Engineer: The target is a bacterial DUF86 domain-containing protein: MQLNERDKSYIYDMLTYSNEIIDIIKDENHASFLSNRVKRLAVERLIEIIGEAANHISEEVINKNDDIPWSKIIGLRNKIVHDYGEILTDRIWLIASKSIPELINLLNSKKFI

The starting binder is a nanobody: QVQLVESGGGLVQAGDSLRLSCAASGRTVDEFVMAWFRQAPGKEREFVAAIGFLLETQYYADSVRGRFTISKDNAKNTVNLRMNSLKSEDTAIYYCAALDSSDIDLAKNPRYYNYWGQGTQVTVSS

Computed backbone of the complex, before any changes:
Amino acid sequence: MQLNERDKSYIYDMLTYSNEIIDIIKDENHASFLSNRVKRLAVERLIEIIGEAANHISEEVINKNDDIPWSKIIGLRNKIVHDYGEILTDRIWLIASKSIPELINLLNSKKFI
Amino acid sequence: QVQLVESGGGLVQAGDSLRLSCAASGRTVDEFVMAWFRQAPGKEREFVAAIGFLLETQYYADSVRGRFTISKDNAKNTVNLRMNSLKSEDTAIYYCAALDSSDIDLAKNPRYYNYWGQGTQVTVSS
Repeated sequence: MQLNERDKSYIYDMLTYSNEIIDIIKDENHASFLSNRVKRLAVERLIEIIGEAANHISEEVINKNDDIPWSKIIGLRNKIVHDYGEILTDRIWLIASKSIPELINLLNSKKFI
Repeated sequence: QVQLVESGGGLVQAGDSLRLSCAASGRTVDEFVMAWFRQAPGKEREFVAAIGFLLETQYYADSVRGRFTISKDNAKNTVNLRMNSLKSEDTAIYYCAALDSSDIDLAKNPRYYNYWGQGTQVTVSS
């Protein structure tokens, strides 16, 4: 569990921005979120930043923690825009409401920070 | 509303492999934690494996870790369980289940699952 300072910083960013997503959506449901363009754009950008942080995690940490689905975390942003953008808003809500809590629990279980 | 239908069960010899499939209809498997449970005669339904939402984090009971693999196929809207190195104690009815919750700790307790399939029999002869 000993991390260098760069990896610690990226993990911290992943957790920080994940918790921001939770805060943004805490009073929303699927329908109210879809009608709120400002929140949708904010969450979309936060998902992208989380994936970018995960993409910078060192190979050492990735290999020592292969029970964490690193490639799926990095690829979350691709789920938003990958299929010619057709399934963006439902995917953003699904990621924010289901996958982000899963990610927070997974990262916290490792005691990285 | 989602309907779950298991397939792929059968009679096999110890050491064999078998692949179970769970077809979902009505809603997408991405909306759920998807899981396999099993129930042997005279025993309680026990957790086998689960797979998370879009992250697809995989969770296994200790008795099957390293031998079983759970996966999702979003294109077919299915969840699969590949079972290798089967043992006679793996004999059971295998159930597919869906949990609409982000709390993966609940995923091991069958009482929290919202939707269940009818089950498929797996029999492993020694």

How does it sit?

Analyst: The structures and binding outcomes here all come from prediction, not measurement. Numbering is sequential along each chain, with no antibody scheme. The binder's CDR2 loop, from F53 to T57, lies against a mostly helical face of the target. Alongside it, D30 in CDR1 forms a salt bridge with target R91, and D100 in CDR3 forms one with target K98.

Engineer: Binder L55 nestles against target K72, I73, L76, S99, E102 and L103. Does L55Y make the binder stickier?

Analyst: No, it is predicted to be far less sticky. The variant has no reliable pose, so I can only suggest that tyrosine's rigid ring fits this partly hydrophobic patch poorly.

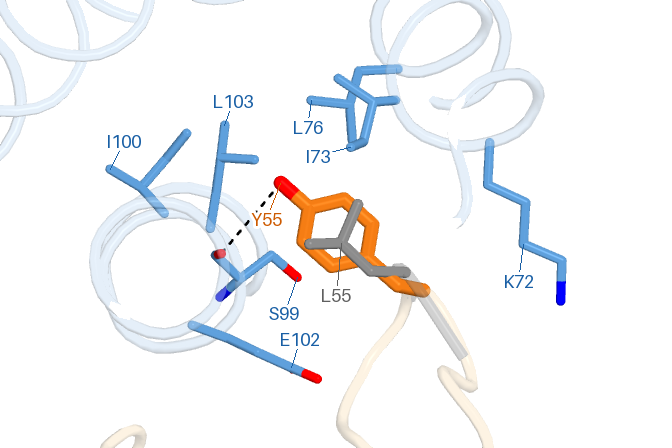
L55Y near target K72, I73, L76 and L103, with the old side chain gray, the new one orange and target residues blue. These views use one predicted model apiece and draw its polar contacts as dashes; the discussion ignores those that don't recur across predictions.

Engineer: Does L55R, at that same patch, outperform the working design?

Analyst: No, it underperforms badly in the prediction, and its placement is uncertain. Arginine probably pays for bringing a positive charge beside target K72 and among nonpolar side chains.

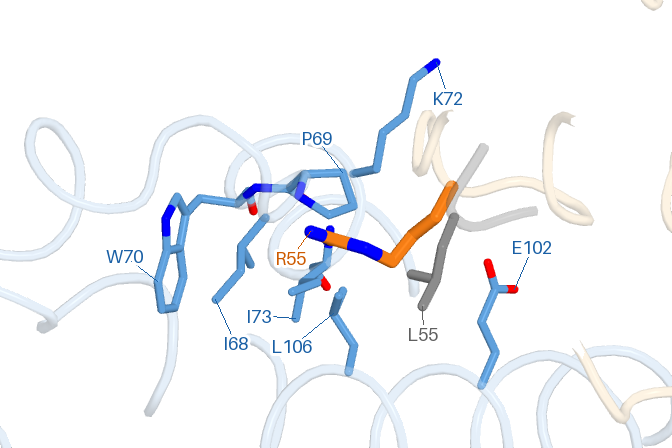
L55R laid onto the earlier design's pose, near target P69, K72, I73 and E102.

Engineer: Binder F53 rests on target K98, and its backbone hydrogen-bonds to target E102. Give me a call on F53R: keep, cut, or indifferent?

Analyst: Cut; predicted binding worsens sharply. No dependable pose emerges, but the ring may cover the lysine's hydrocarbon stem, where arginine would bring like charges together.

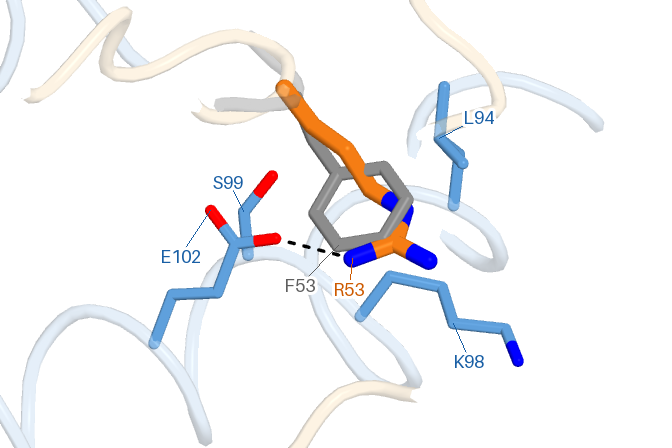
F53R with target L94, K98, S99 and E102.

Engineer: If the binder carried F53L at that contact with target K98, would binding get stronger?

Analyst: No, it would be expected to weaken greatly, again without a trustworthy pose. Hydrophobicity alone seems insufficient, and both replacements suggest a need for the broad, flat ring.

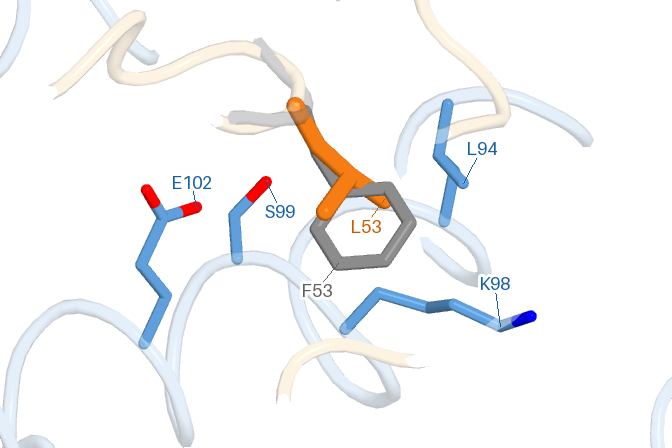
F53L with target L94, K98, S99 and E102.

Engineer: Binder E31 grazes target L94, while binder D100 pairs with target K98 and binder S101 brushes it. Is E31A+D100G+S101F harmful or helpful?

Analyst: Very harmful to the modelled complex, whose arrangement becomes uncertain. Losing the salt bridge could contribute, but the round doesn't separate the three replacements.

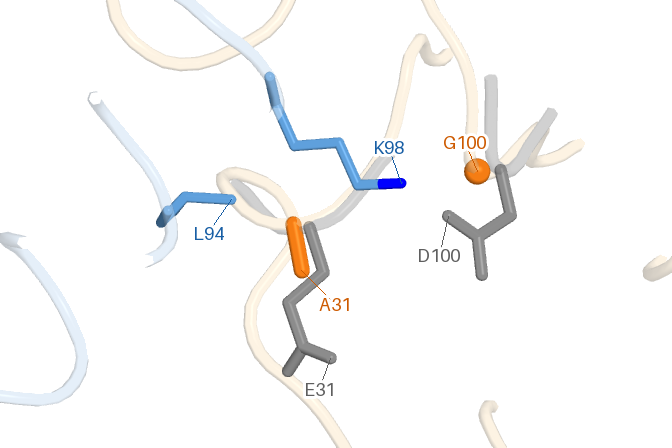
E31A and D100G with target L94 and K98.

Engineer: Back to binder L55, among target I73, L76 and L103. Does L55D make it stickier?

Analyst: No, far less sticky by prediction, with no clear pose. Aspartate likely gives up nonpolar contact while placing a negative charge near target E102.

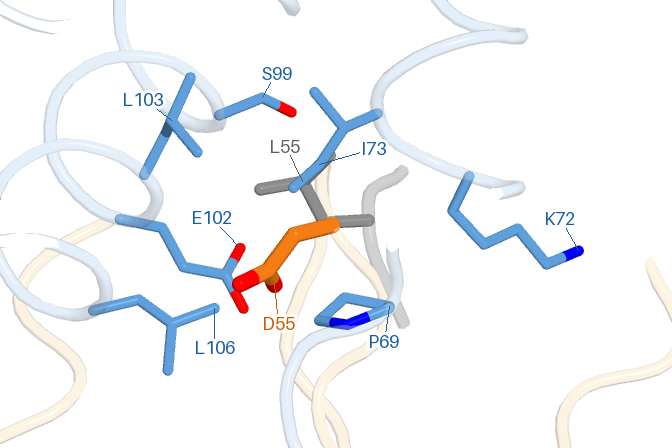
L55D laid onto the earlier design's pose, near target K72, I73, E102 and L103.

Engineer: Binder L54 leans on target L94 and I95. Does L54S outperform the working design?

Analyst: No, its computed binding falls far short. Its position is unresolved, but serine is plausibly too small and polar to cover those two side chains.

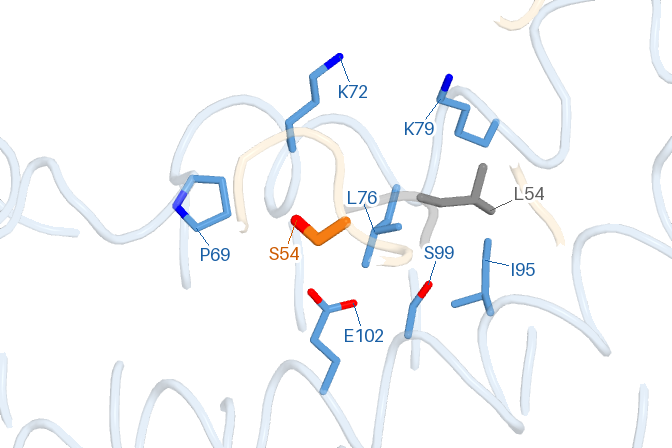
L54S laid onto the earlier design's pose, near target L76, K79, I95 and S99.

Engineer: And your call on L54F, facing the same pair?

Analyst: Cut; predicted binding is much worse. Phenylalanine still meets target L94 and I95 and also reaches K79 and R91, but binder T57 loses its contact with target L106. The larger ring may shift the loop, so touching more residues need not mean fitting better.

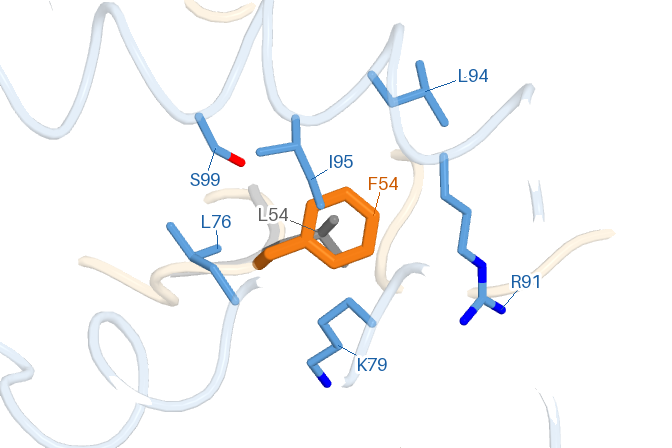
L54F with target K79, R91, L94 and I95.

Engineer: The working design is still the original. Binder F32 has no consistent partner, L54 meets target L94 and I95, and binder T57 hydrogen-bonds to target E102 and touches L106. Would F32Y+L54I+T57I strengthen binding?

Analyst: Yes, predicted binding gets stronger, and this becomes the working design. Binder Y32 still lacks a steady contact. Binder I54 retains target L94 and I95, adding K79 and a backbone hydrogen bond to S99. Binder I57 gives up its hydrogen bond and lies against target P69, E102 and L106, while binder L55 loses contact with E102. The isoleucines may seat the loop better, though no single replacement can be credited.

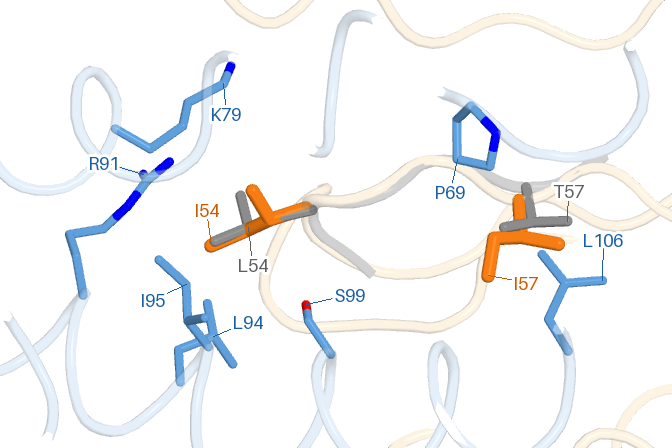
L54I and T57I with target P69, K79, L94, I95, S99 and L106.

Engineer: Binder G52 only just reaches target E102. Is G52K harmful or helpful?

Analyst: Strongly harmful, the prediction says, and no pose is convincing. Despite the nearby acid, there may be no room for lysine, or the loop may need glycine's backbone freedom.

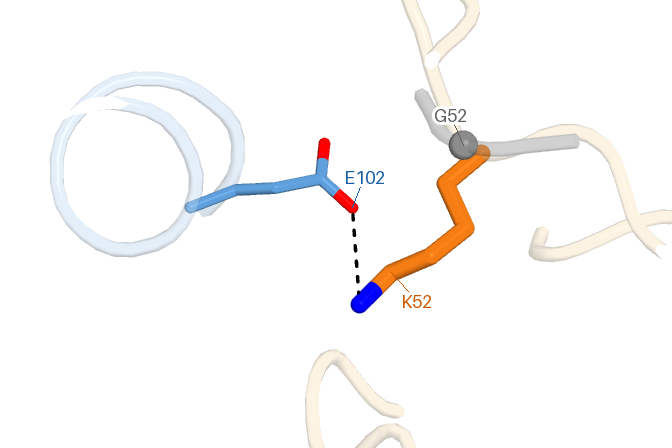
G52K with target E102.

Engineer: Binder L55 now touches target K72, I73, L76, S99 and L103. Does L55Y make this version stickier?

Analyst: No, it is modelled as much less sticky. Tyrosine meets the same residues, and binder Y59 gains a hydrogen bond to target E102, but binder I54 loses target K79. Accommodating the ring may unseat its neighbour.

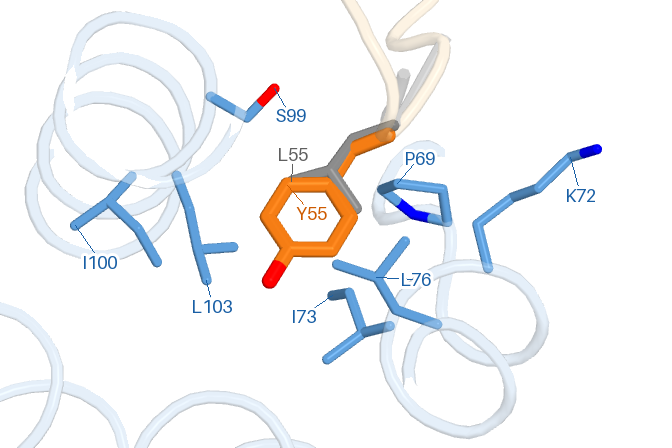
L55Y with target K72, I73, L76, S99 and L103.

Engineer: Binder V33 skims target E102. Does V33R outperform the working design?

Analyst: Yes, it outperforms in predicted binding and is carried forward. R33 forms a salt bridge with target E102, while binder F53 loses its backbone hydrogen bond to that residue. Arginine's reach and charge probably more than repay the loss.

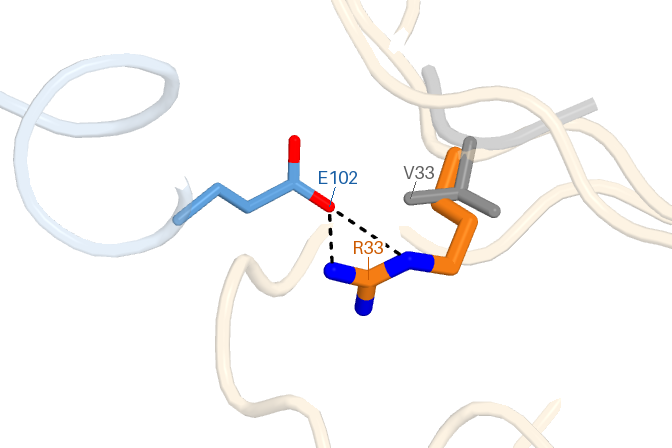
V33R with target E102.

Engineer: Binder S102 sits against target K98. Keep, cut, or indifferent on S102P?

Analyst: Keep; computed binding improves, so it joins the working design. Proline holds on to target K98 and adds target P101. Its ring offers nonpolar surface and may also stiffen CDR3 in a suitable shape.

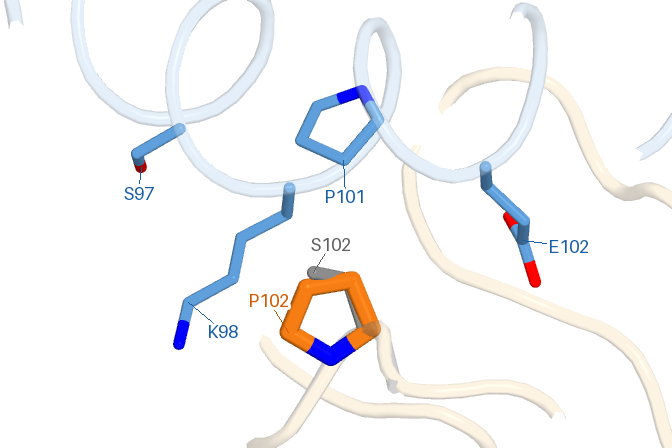
S102P with target S97, K98, P101 and E102.

Engineer: Binder I54 contacts target K79, L94 and I95, with its backbone bonded to S99. Would I54N bind more strongly?

Analyst: No, it is predicted to weaken binding. Asparagine preserves the backbone bond and the contact with target I95 but loses K79 and L94. A polar amide seems a poor substitute for a medium-sized aliphatic side chain here.

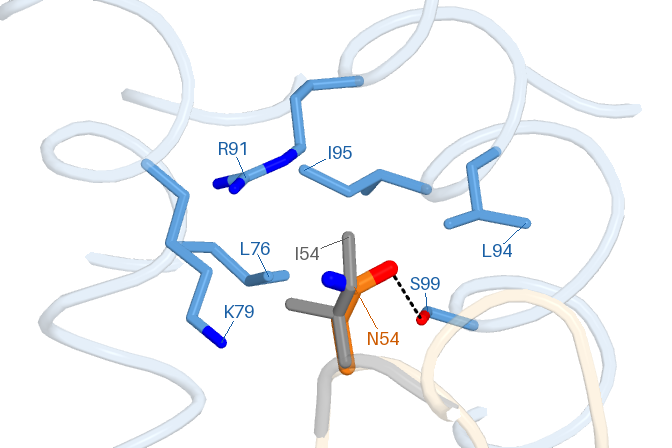
I54N with target K79, L94, I95 and S99.

Engineer: Binder T28 makes no lasting contact with the target. Is T28S harmful or helpful?

Analyst: Neither; the prediction is roughly neutral, and T28 stays. Serine finds no steady partner either, which probably explains the indifference.

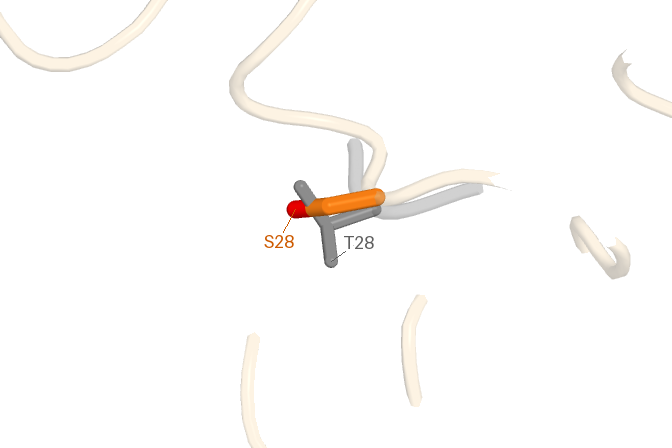
T28S, with no target residue close enough to be drawn.

Engineer: With R33 and P102 in the binder, its L55 still meets target K72, I73, L76, S99 and L103. Does L55Y make it stickier here?

Analyst: No, the prediction is far less sticky. Tyrosine adds target I100 and a backbone hydrogen bond to S99, and binder Y59 bonds to target E102. Yet binder I54 again loses target K79. The contacts alone don't explain so large a drop, though a shape mismatch would fit every tyrosine round.

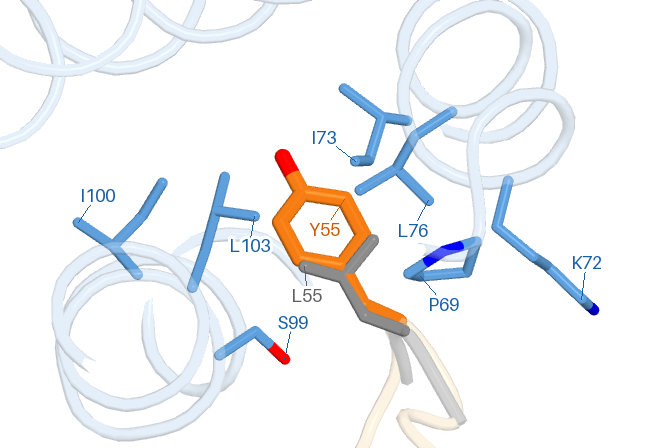
L55Y with target K72, I73, L76, S99, I100 and L103.

Engineer: Which design is best overall?

Analyst: The one carrying F32Y+V33R+L54I+T57I+S102P, predicted to bind far better than the start, with a confidently modelled interface. Its sequence is: QVQLVESGGGLVQAGDSLRLSCAASGRTVDEYRMAWFRQAPGKEREFVAAIGFILEIQYYADSVRGRFTISKDNAKNTVNLRMNSLKSEDTAIYYCAALDSPDIDLAKNPRYYNYWGQGTQVTVSS

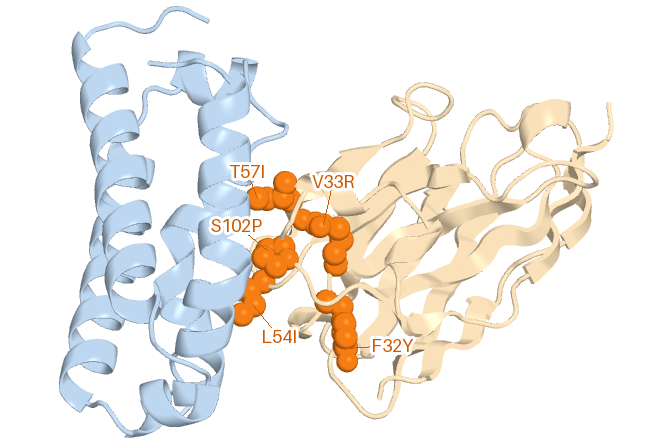
The whole final complex, with the target pale blue, the binder pale orange and side chains that differ from the start as orange spheres.

Engineer: What does this target want from a binder?

Analyst: The predictions favor a closely fitted, hydrophobic CDR2. That means an aromatic F53 on target K98, a medium aliphatic residue at binder position 54 against target L94 and I95, and leucine at 55 among target I73, L76 and L103. Isoleucines at binder 54 and 57 are supported only as part of a combined replacement.

Around that core, they favor binder R33 pairing with target E102, and binder P102 against target K98 and P101. Binder E56 retains its salt bridge to target K72, and binder D100 ends with a backbone hydrogen bond to target K98, though neither is tested alone.

They argue against charge or tyrosine at binder 55, polar residues or phenylalanine at 54, arginine or leucine at 53, and lysine at 52. In the core, fit appears to matter more than extra contacts.